Side-chain substitutions in a minibinder against a DinB family protein

The target was a DinB family protein from Sporosarcina, or possibly one domain of it, and the starting design was a minibinder of 87 residues. Every structure and binding outcome described here was predicted by computation, and none was measured.

Target sequence: MGEHIISGLQQYVQWVESLRALPEKDASMPYADGKWSPKEILMHMAEWDRFTLEERLPYMKDSSKVGEVLTDIPFNAFNAEAARKAKELTFDEIRIYAVDMRSRLLSDLAQLEEEQWDAPIRIGEFTITTRQYFADFIEHDKHHKMQIDSLQVI

Starting design: SSSDKLREILDLLRRLKDDPSATDADVHEAARRLPGHVIAGGSEDDITQEEYEEVMRAYREARARGESPQDIARKLAEILQAIIEAR

A model of the two together, with the target as the first chain:
């Protein structure tokens, strides 16, 4: 049932909620020279959750769509758009949005049967399982968590 | 760091180029990890889209020529090493 993956994805929610302690001014500054700000990073993560919910999950949930090749999107442009959107919102708004997108994703994942977790999904040149797809999300969460948490060290 | 992830993949490819039991699936898995996970651009510091497309072009062309998993891994490792050294 993918319980380990769901548990890993759920830890993101608690972490994002903890970021309420990071003031807007600090969240708007790059985490390091030439890098994204916490606002840009979190919006980037939320937009990948939204994209997955809207464009990838339907193919994971529907066995009649097994074998369809999904497009590898132009991720530079996608990420730049997420960073642009972040500038139009407050950090509070982005945190709420990020939690909402992950919560919707988790709600859908809780409905998957074991067979669906190990079913293939085809993205561009690659075929992976739904389980591997979300294992990669857990690693992505950890990566960005390290970047943002570095700002909370005195 | 982002560099640590690219180095991990480079180390994997170097191991595969010398592994007589390496398969097409092993090389495929290593190449899959390059975008910084399935959610591509796993970090703004990871492989750029242009760098990723260079690696994937080499991968596709080597597969089309029927090159061995070891030879494909060698070629990808050379490209990835050059990408890391350019940073």
């Amino acid at each position: 049932m993918g319980e380990h993956i769901i548990s890993g994805l759920q830890q993101y929610v608690q972490w994002v909620e903890s970021l309420r302690a990071l003031p807007e001014k600090d969240a708007s500054m790059p985490y390091a020279d030439g890098k994204w700000s916490p606002k840009e990073i979190l919006m980037h993560m939320a937009e990948w959750d939204r994209f997955t919910l809207e464009e990838r999950l339907p193919y994971m949930k529907d066995s009649s769509k097994v074998g369809e090749v999904l497009t590898d999107i132009p991720f530079n442009a996608f990420n730049a758009e997420a960073a642009r959107k972040a500038k139009e919102l407050t950090f509070d708004e982005i945190r709420i949005y990020a939690v909402d997108m992950r919560s919707r994703l988790l709600s859908d994942l809780a409905q998957l049967e074991e067979e669906q977790w190990d079913a293939p999904i085809r993205i561009g040149e690659f075929t992976i399982t739904t389980r591997q797809y979300f294992a990669d999300f857990i690693e992505h969460d950890k990566h960005h968590k390290m970047q943002i948490d570095s700002l909370q060290v005195i | 760091s982002s560099s640590d992830k690219l180095r991990e993949i480079l180390d994997l490819l170097r191991r595969l180029k010398d592994d007589p039991s390496a398969t097409d699936a092993d090389v495929h898995e290593a190449a899959r990890r390059l975008p910084g996970h399935v959610i591509a651009g796993g970090s703004e510091d990871d492989i750029t889209q242009e760098e990723y497309e260079e690696v994937m072009r080499a991968y596709r062309e080597a597969r089309a020529r029927g090159e061995s998993p070891q030879d494909i891994a060698r070629k990808l490792a050379e490209i990835l090493q050059a990408i890391i050294e350019a940073r």

The binder met the target through its second and third helices and the loop between them. In helix 2, H28, A31 and R32 gathered around the target's F126, and R32 also formed a salt bridge with the target's D136. Binder V38, I39 and A40 lay against a largely aromatic surface made of the target's W48, F75, Y133, F137 and H140. In the loop, binder D45 paired with the target's K35. From helix 3, Q49 and Y52 met the target around F75, while M56 and R60 reached its F126 and E125, respectively. Each design below was made from, and compared with, the best design so far.

1. I39A was predicted to be deleterious. The isoleucine, in binder helix 2, had rested against the target's W48, F137 and H140, and with alanine the binder could not be placed reliably. In this arrangement, a methyl group was probably too small to fill the space among those rings.

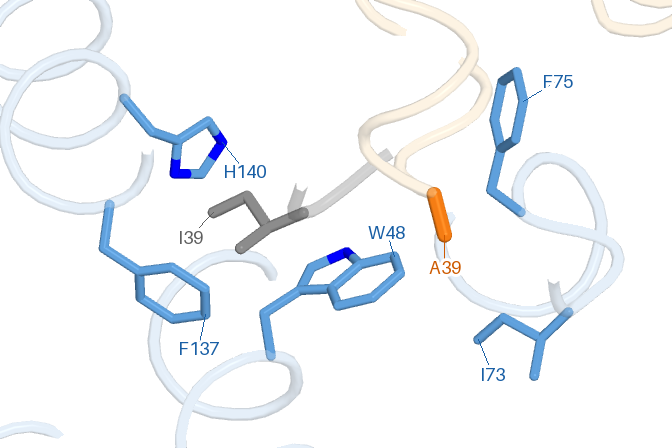
I39A laid onto the earlier pose near target W48, F137 and H140, with the old side chain in gray, the new one in orange and target residues in blue. Only one of the repeated predictions is pictured each time, with dashes for its possible hydrogen bonds; the discussion ignores those that don't recur across predictions.

2. With I39L+A40S+G42A, the modelled interface deteriorated, and the binder's position became uncertain. Leucine changed the branching at position 39, serine put a hydroxyl where A40 had met the target's W48 and F75, and alanine replaced a flexible loop glycine that had grazed the target's H144. Any of these could have been responsible.

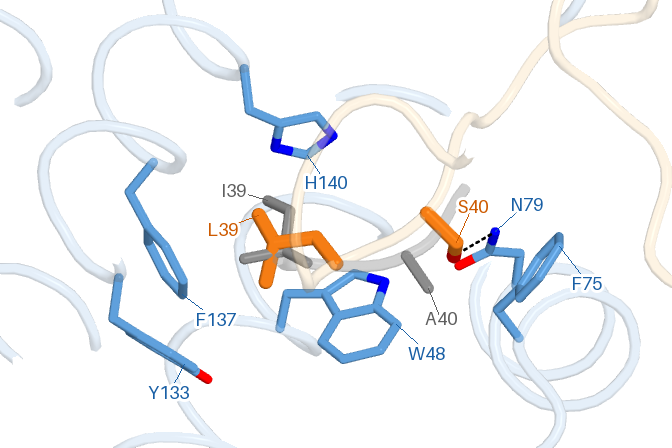
I39L and A40S, shown with target W48, F75, F137 and H140.

3. A40E+Q49I gave a much poorer predicted binder, with no dependable placement. Glutamate brought a charge to the target's W48 and F75, where shedding water would be costly. In binder helix 3, isoleucine removed the amide with which Q49 had hydrogen-bonded to the backbone of target F75 and N76. Both were plausible liabilities, but their effects could not be separated.

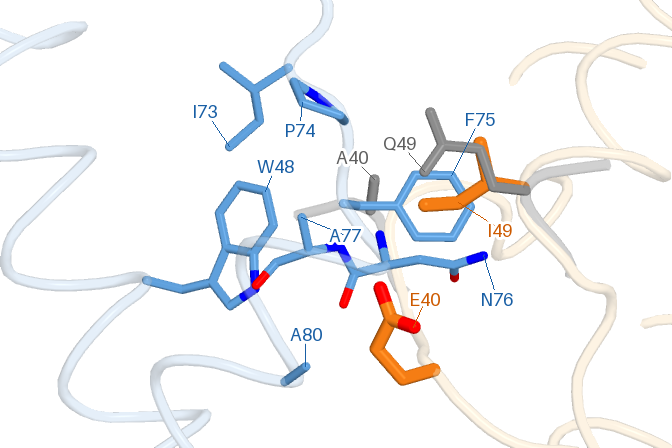
Q49I and A40E laid onto the earlier pose, beside target W48, P74, F75 and N76.

4. The modelled interface deteriorated sharply with S2T+R32V+H37K, and no clear binding mode emerged. Binder R32 had stretched along the target's F126, I128 and Q132 and paired with D136, whereas valine has neither that reach nor a charge. It was the likeliest cause, since binder S2 had only brushed the target's H143 and binder H37 had made no lasting contact.

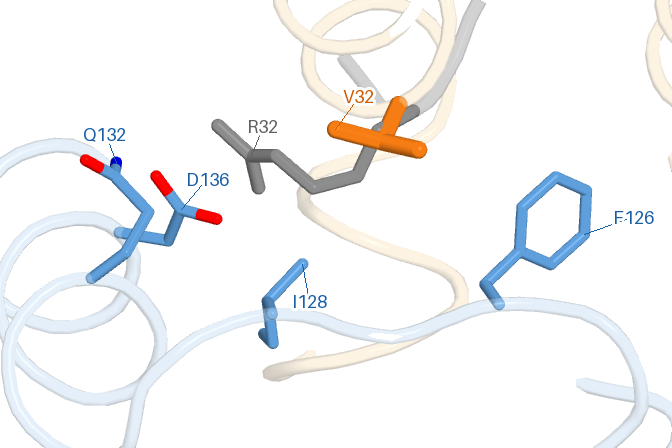
R32V among target F126, I128, Q132 and D136.

5. K5R+H28W+V38K was predicted to be deleterious and left the docking unresolved. Binder K5 had been clear of the interface, but H28 had touched the target's F126 and hydrogen-bonded to the backbone of its E125, an arrangement that bulky tryptophan might not preserve. Lysine at position 38 replaced a compact nonpolar group beside the target's Y133 and D136, and the nearby acid apparently did not rescue the combination.

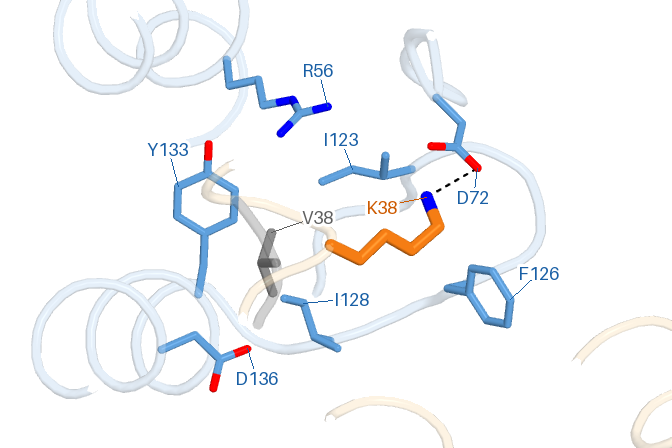
V38K with its target neighbours, including Y133 and D136.

6. I39V+A40L+E44R made a poorer predicted binder whose orientation was in doubt. The substitutions shrank one side chain and enlarged the next against the target's W48 and nearby rings, which may have spoiled the fit. They also reversed the charge of a binder loop residue at the edge of the target's K35 and W36, possibly causing repulsion from the lysine.

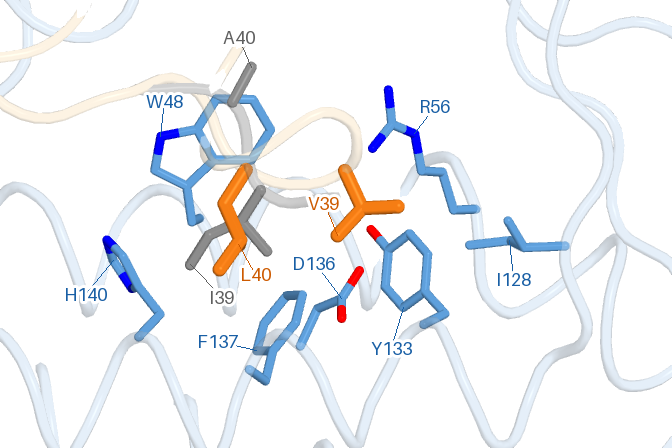
I39V and A40L, drawn with target W48, Y133, F137 and H140.

7. Q49L alone was predicted to be strongly deleterious. The binder's glutamine had lain along the target's P74, F75 and N76 while hydrogen-bonding to the backbone there, and without it no trustworthy complex was found. Leucine is similar in size but its side chain cannot form hydrogen bonds, which suggested that this site needed a polar partner.

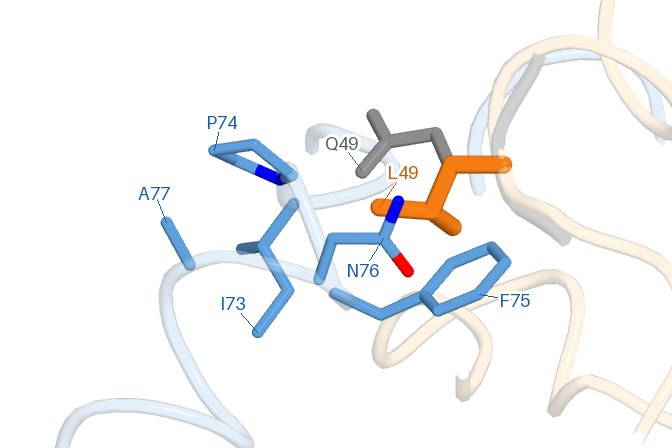
Q49L laid onto the earlier pose, next to target P74, F75 and N76.

8. With R32K, the modelled interface deteriorated greatly and the binder lacked a well-defined position. Lysine kept the positive charge, so charge alone was evidently insufficient. Arginine is longer and ends in a flat group with several hydrogen-bond donors, which probably suited it better to lying along the target's F126, I128 and Q132 while reaching D136.

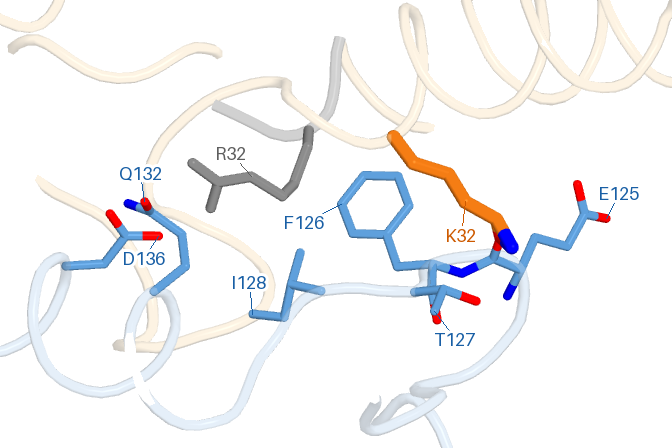
R32K near target F126, I128, Q132 and D136.

9. H37Y+G42H+Q49M produced a far poorer predicted binder that could not be docked with any certainty. Methionine, like isoleucine and leucine before it, lacked the amide that binder Q49 had offered the target's backbone. That loss may have been enough, although the rings introduced at binder positions 37 and 42, previously of little importance for contact, could have contributed.

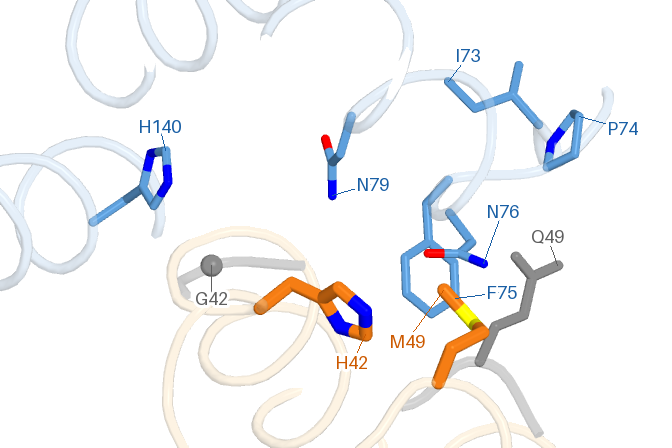
Q49M and G42H, shown with target P74, F75, N76 and H140.

10. With A31M+E44Q+T48S, the modelled interface improved, and this became the best design so far. In binder helix 2, M31 kept alanine's contact with the target's F126, offering the ring a longer, pliable side chain. In the loop, Q44 settled against the target's K35, which glutamate had only skimmed, while S48 stayed as marginal to the target's F75 as threonine had been. The backbone of binder A40 gained a hydrogen bond to the target's N79, although binder R32 lost its salt bridge. No single substitution could be credited.

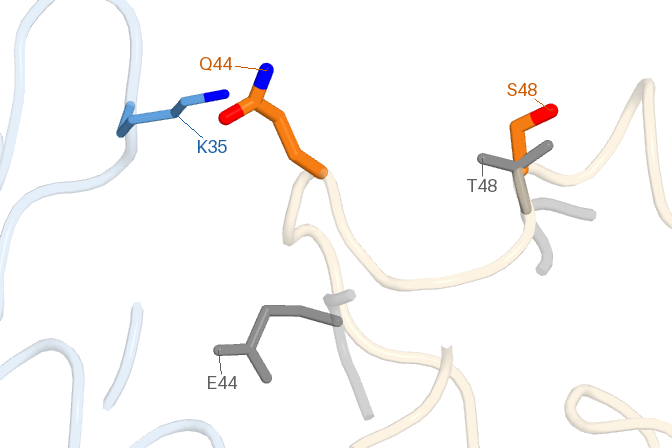
E44Q and T48S with target K35, the old binder laid onto the new pose.

11. I39M+A40I+E50L was predicted to be deleterious. Binder residue 39 left the target's W48, D136, F137 and H140 for I123, with a backbone hydrogen bond to R56, and binder I40 moved in against the target's Y133, D136, F137 and H140. In helix 3, L50 lost glutamate's faint contact with the target's N76. The loop gained hydrogen bonds to the target's H140 and Q147, but binder H37 lost the target's F126, and V38 lost its Y133 and F137. Those losses may have outweighed the gains.

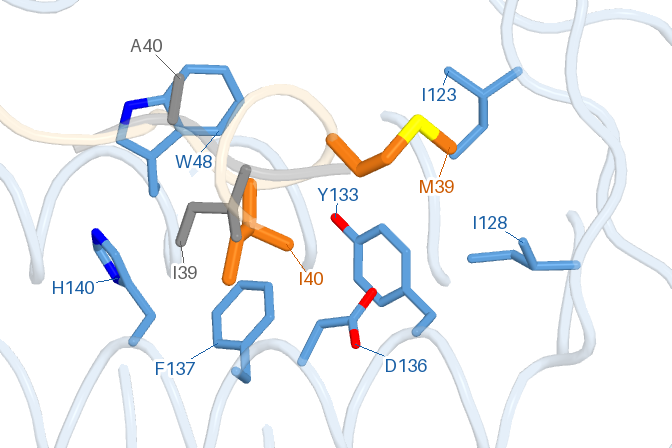
I39M and A40I amid target W48, I123, Y133, F137 and H140.

12. A40G was predicted to be roughly neutral and was not carried forward. Glycine kept the backbone hydrogen bond to the target's N79 but gave up the one to W48, along with alanine's contact with F75. In this arrangement, the binder's methyl group seemed to add little.

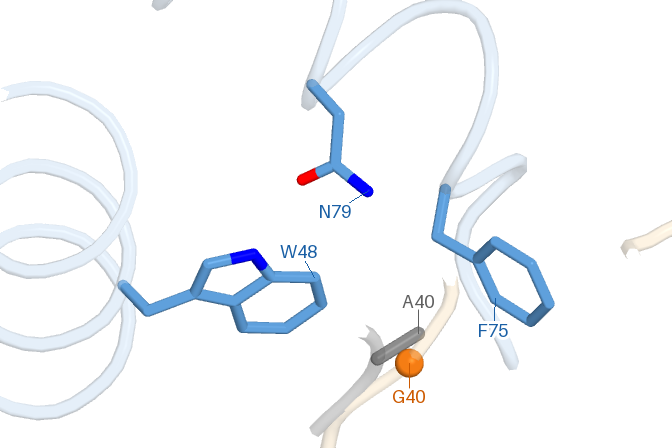
A40G beside target W48, F75 and N79.

13. P35T gave a better predicted binder and became the best design so far. The proline in binder helix 2 had made no consistent contact, whereas threonine met the target's F126, and the binder shifted on the target. Binder R32 regained its salt bridge with the target's D136, V38 moved from the target's Y133 to F75, and the backbone hydrogen bond to the target's R56 passed from binder residue 38 to 39. Binder H37 left the target's F126. Both the new contact and release from proline's backbone constraints may have helped.

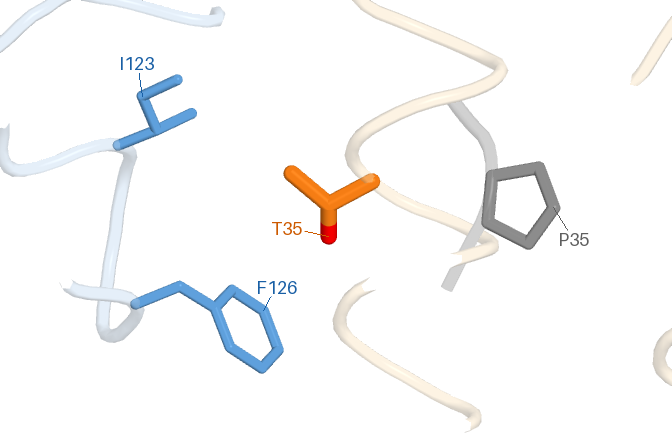
P35T with target I123 and F126.

14. S2E+D45H+R60N was predicted to be highly deleterious. Binder S2 and D45 had no persistent contacts at this stage; E2 now just reached the target's H143 and Q147, and H45 leaned on its K35. In helix 3, N60 hydrogen-bonded to the target's E125, against which arginine had rested. Removing a positive charge beside that glutamate may have hurt, but the contacts did not explain so large a decline.

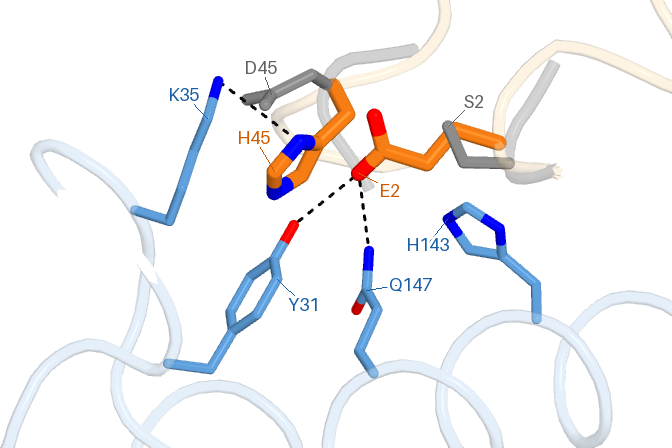
S2E and D45H near target K35, H143 and Q147, the old binder laid onto the new pose.

15. The modelled interface deteriorated severely with M56D. The methionine in binder helix 3 had covered the target's E125 and F126, whereas aspartate scarcely reached F126. A short acidic side chain probably both left the ring less covered and repelled the glutamate.

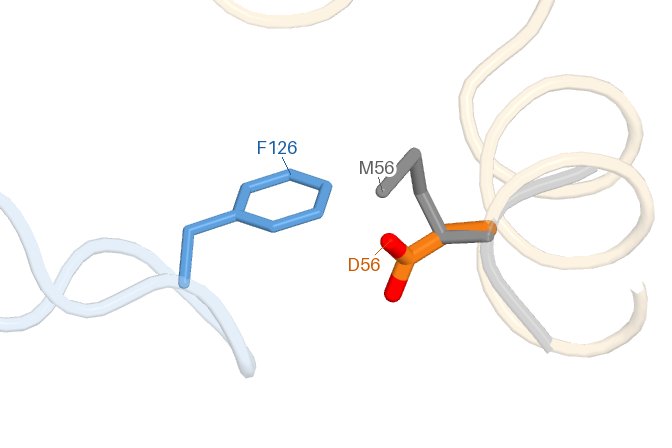
M56D and target F126, the old binder laid onto the new pose.

16. I39A, made on the current background, was predicted to be beneficial and was kept. Alanine retained the backbone hydrogen bond to the target's R56 and the contact with I123, losing Y133, while binder T35 gained contact with the target's I123. The same substitution had been unfavourable in design 1, when residue 39 faced the target's W48, F137 and H140. In its new surroundings, a smaller side chain may have let the helix sit closer.

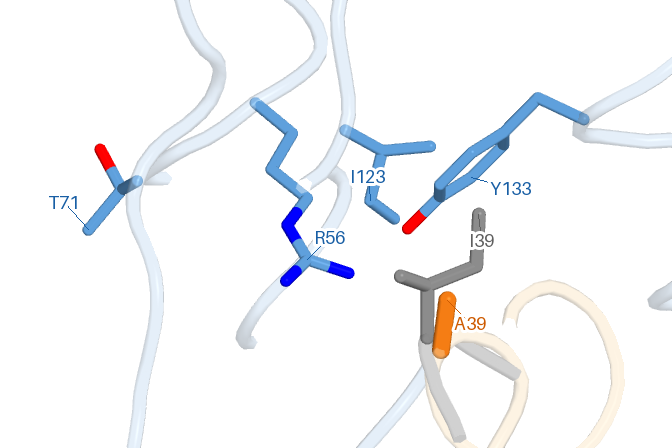
I39A alongside target R56, I123 and Y133.

17. A40V+S43D improved the modelled interface and was retained. Binder A40 had by now come to face the target's F137 and H140; valine kept those contacts and the backbone hydrogen bond to H140, and also reached Y133 and D136. It plausibly filled more of the site that I39 had once occupied. In the loop, D43 preserved serine's contact and hydrogen bond with the target's H143 and added a hydrogen bond to Q147, while binder G42 lost its backbone bond to the target's H44. Either substitution, or both, could have supplied the gain.

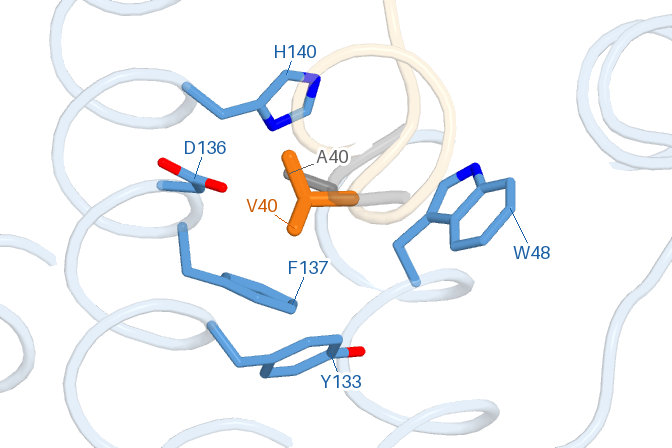
A40V against target Y133, D136, F137 and H140.

Design 17 was the best overall. It carried A31M+P35T+I39A+A40V+S43D+E44Q+T48S and was a far better predicted binder than the start, with a confidently modelled interface.

Final design: SSSDKLREILDLLRRLKDDPSATDADVHEAMRRLTGHVAVGGDQDDISQEEYEEVMRAYREARARGESPQDIARKLAEILQAIIEAR

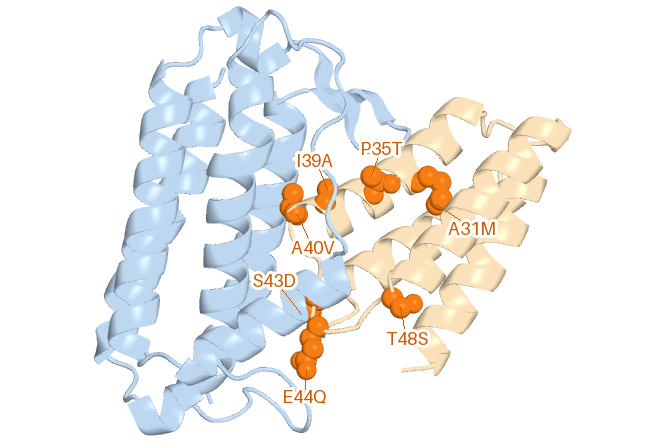
The whole final complex, with the target in pale blue, the binder in pale orange and side chains that differ from the start as orange spheres.

For this target, the predictions favoured surrounding its F126 with binder M31, T35 and M56, supported by H28. They favoured arginine at binder position 32, beside the target's Q132 and D136, and glutamine at 49, hydrogen-bonding to the target's backbone at F75, whose ring also met binder V38, I47 and Y52. In the final arrangement, they favoured a small residue at binder position 39 next to the target's I123. The best design also placed a compact nonpolar side chain at 40 against the target's Y133, F137 and H140, with polar partners around the edge: binder D43 for the target's H143 and Q147, Q44 for its K35 and W36, and R60 for its E125. The clearest things to avoid were lysine at binder position 32, a nonpolar residue at 49 and aspartate at 56. The preferred size at position 39 depended on how the binder sat, so a substitution rejected in one arrangement could be worth revisiting in another.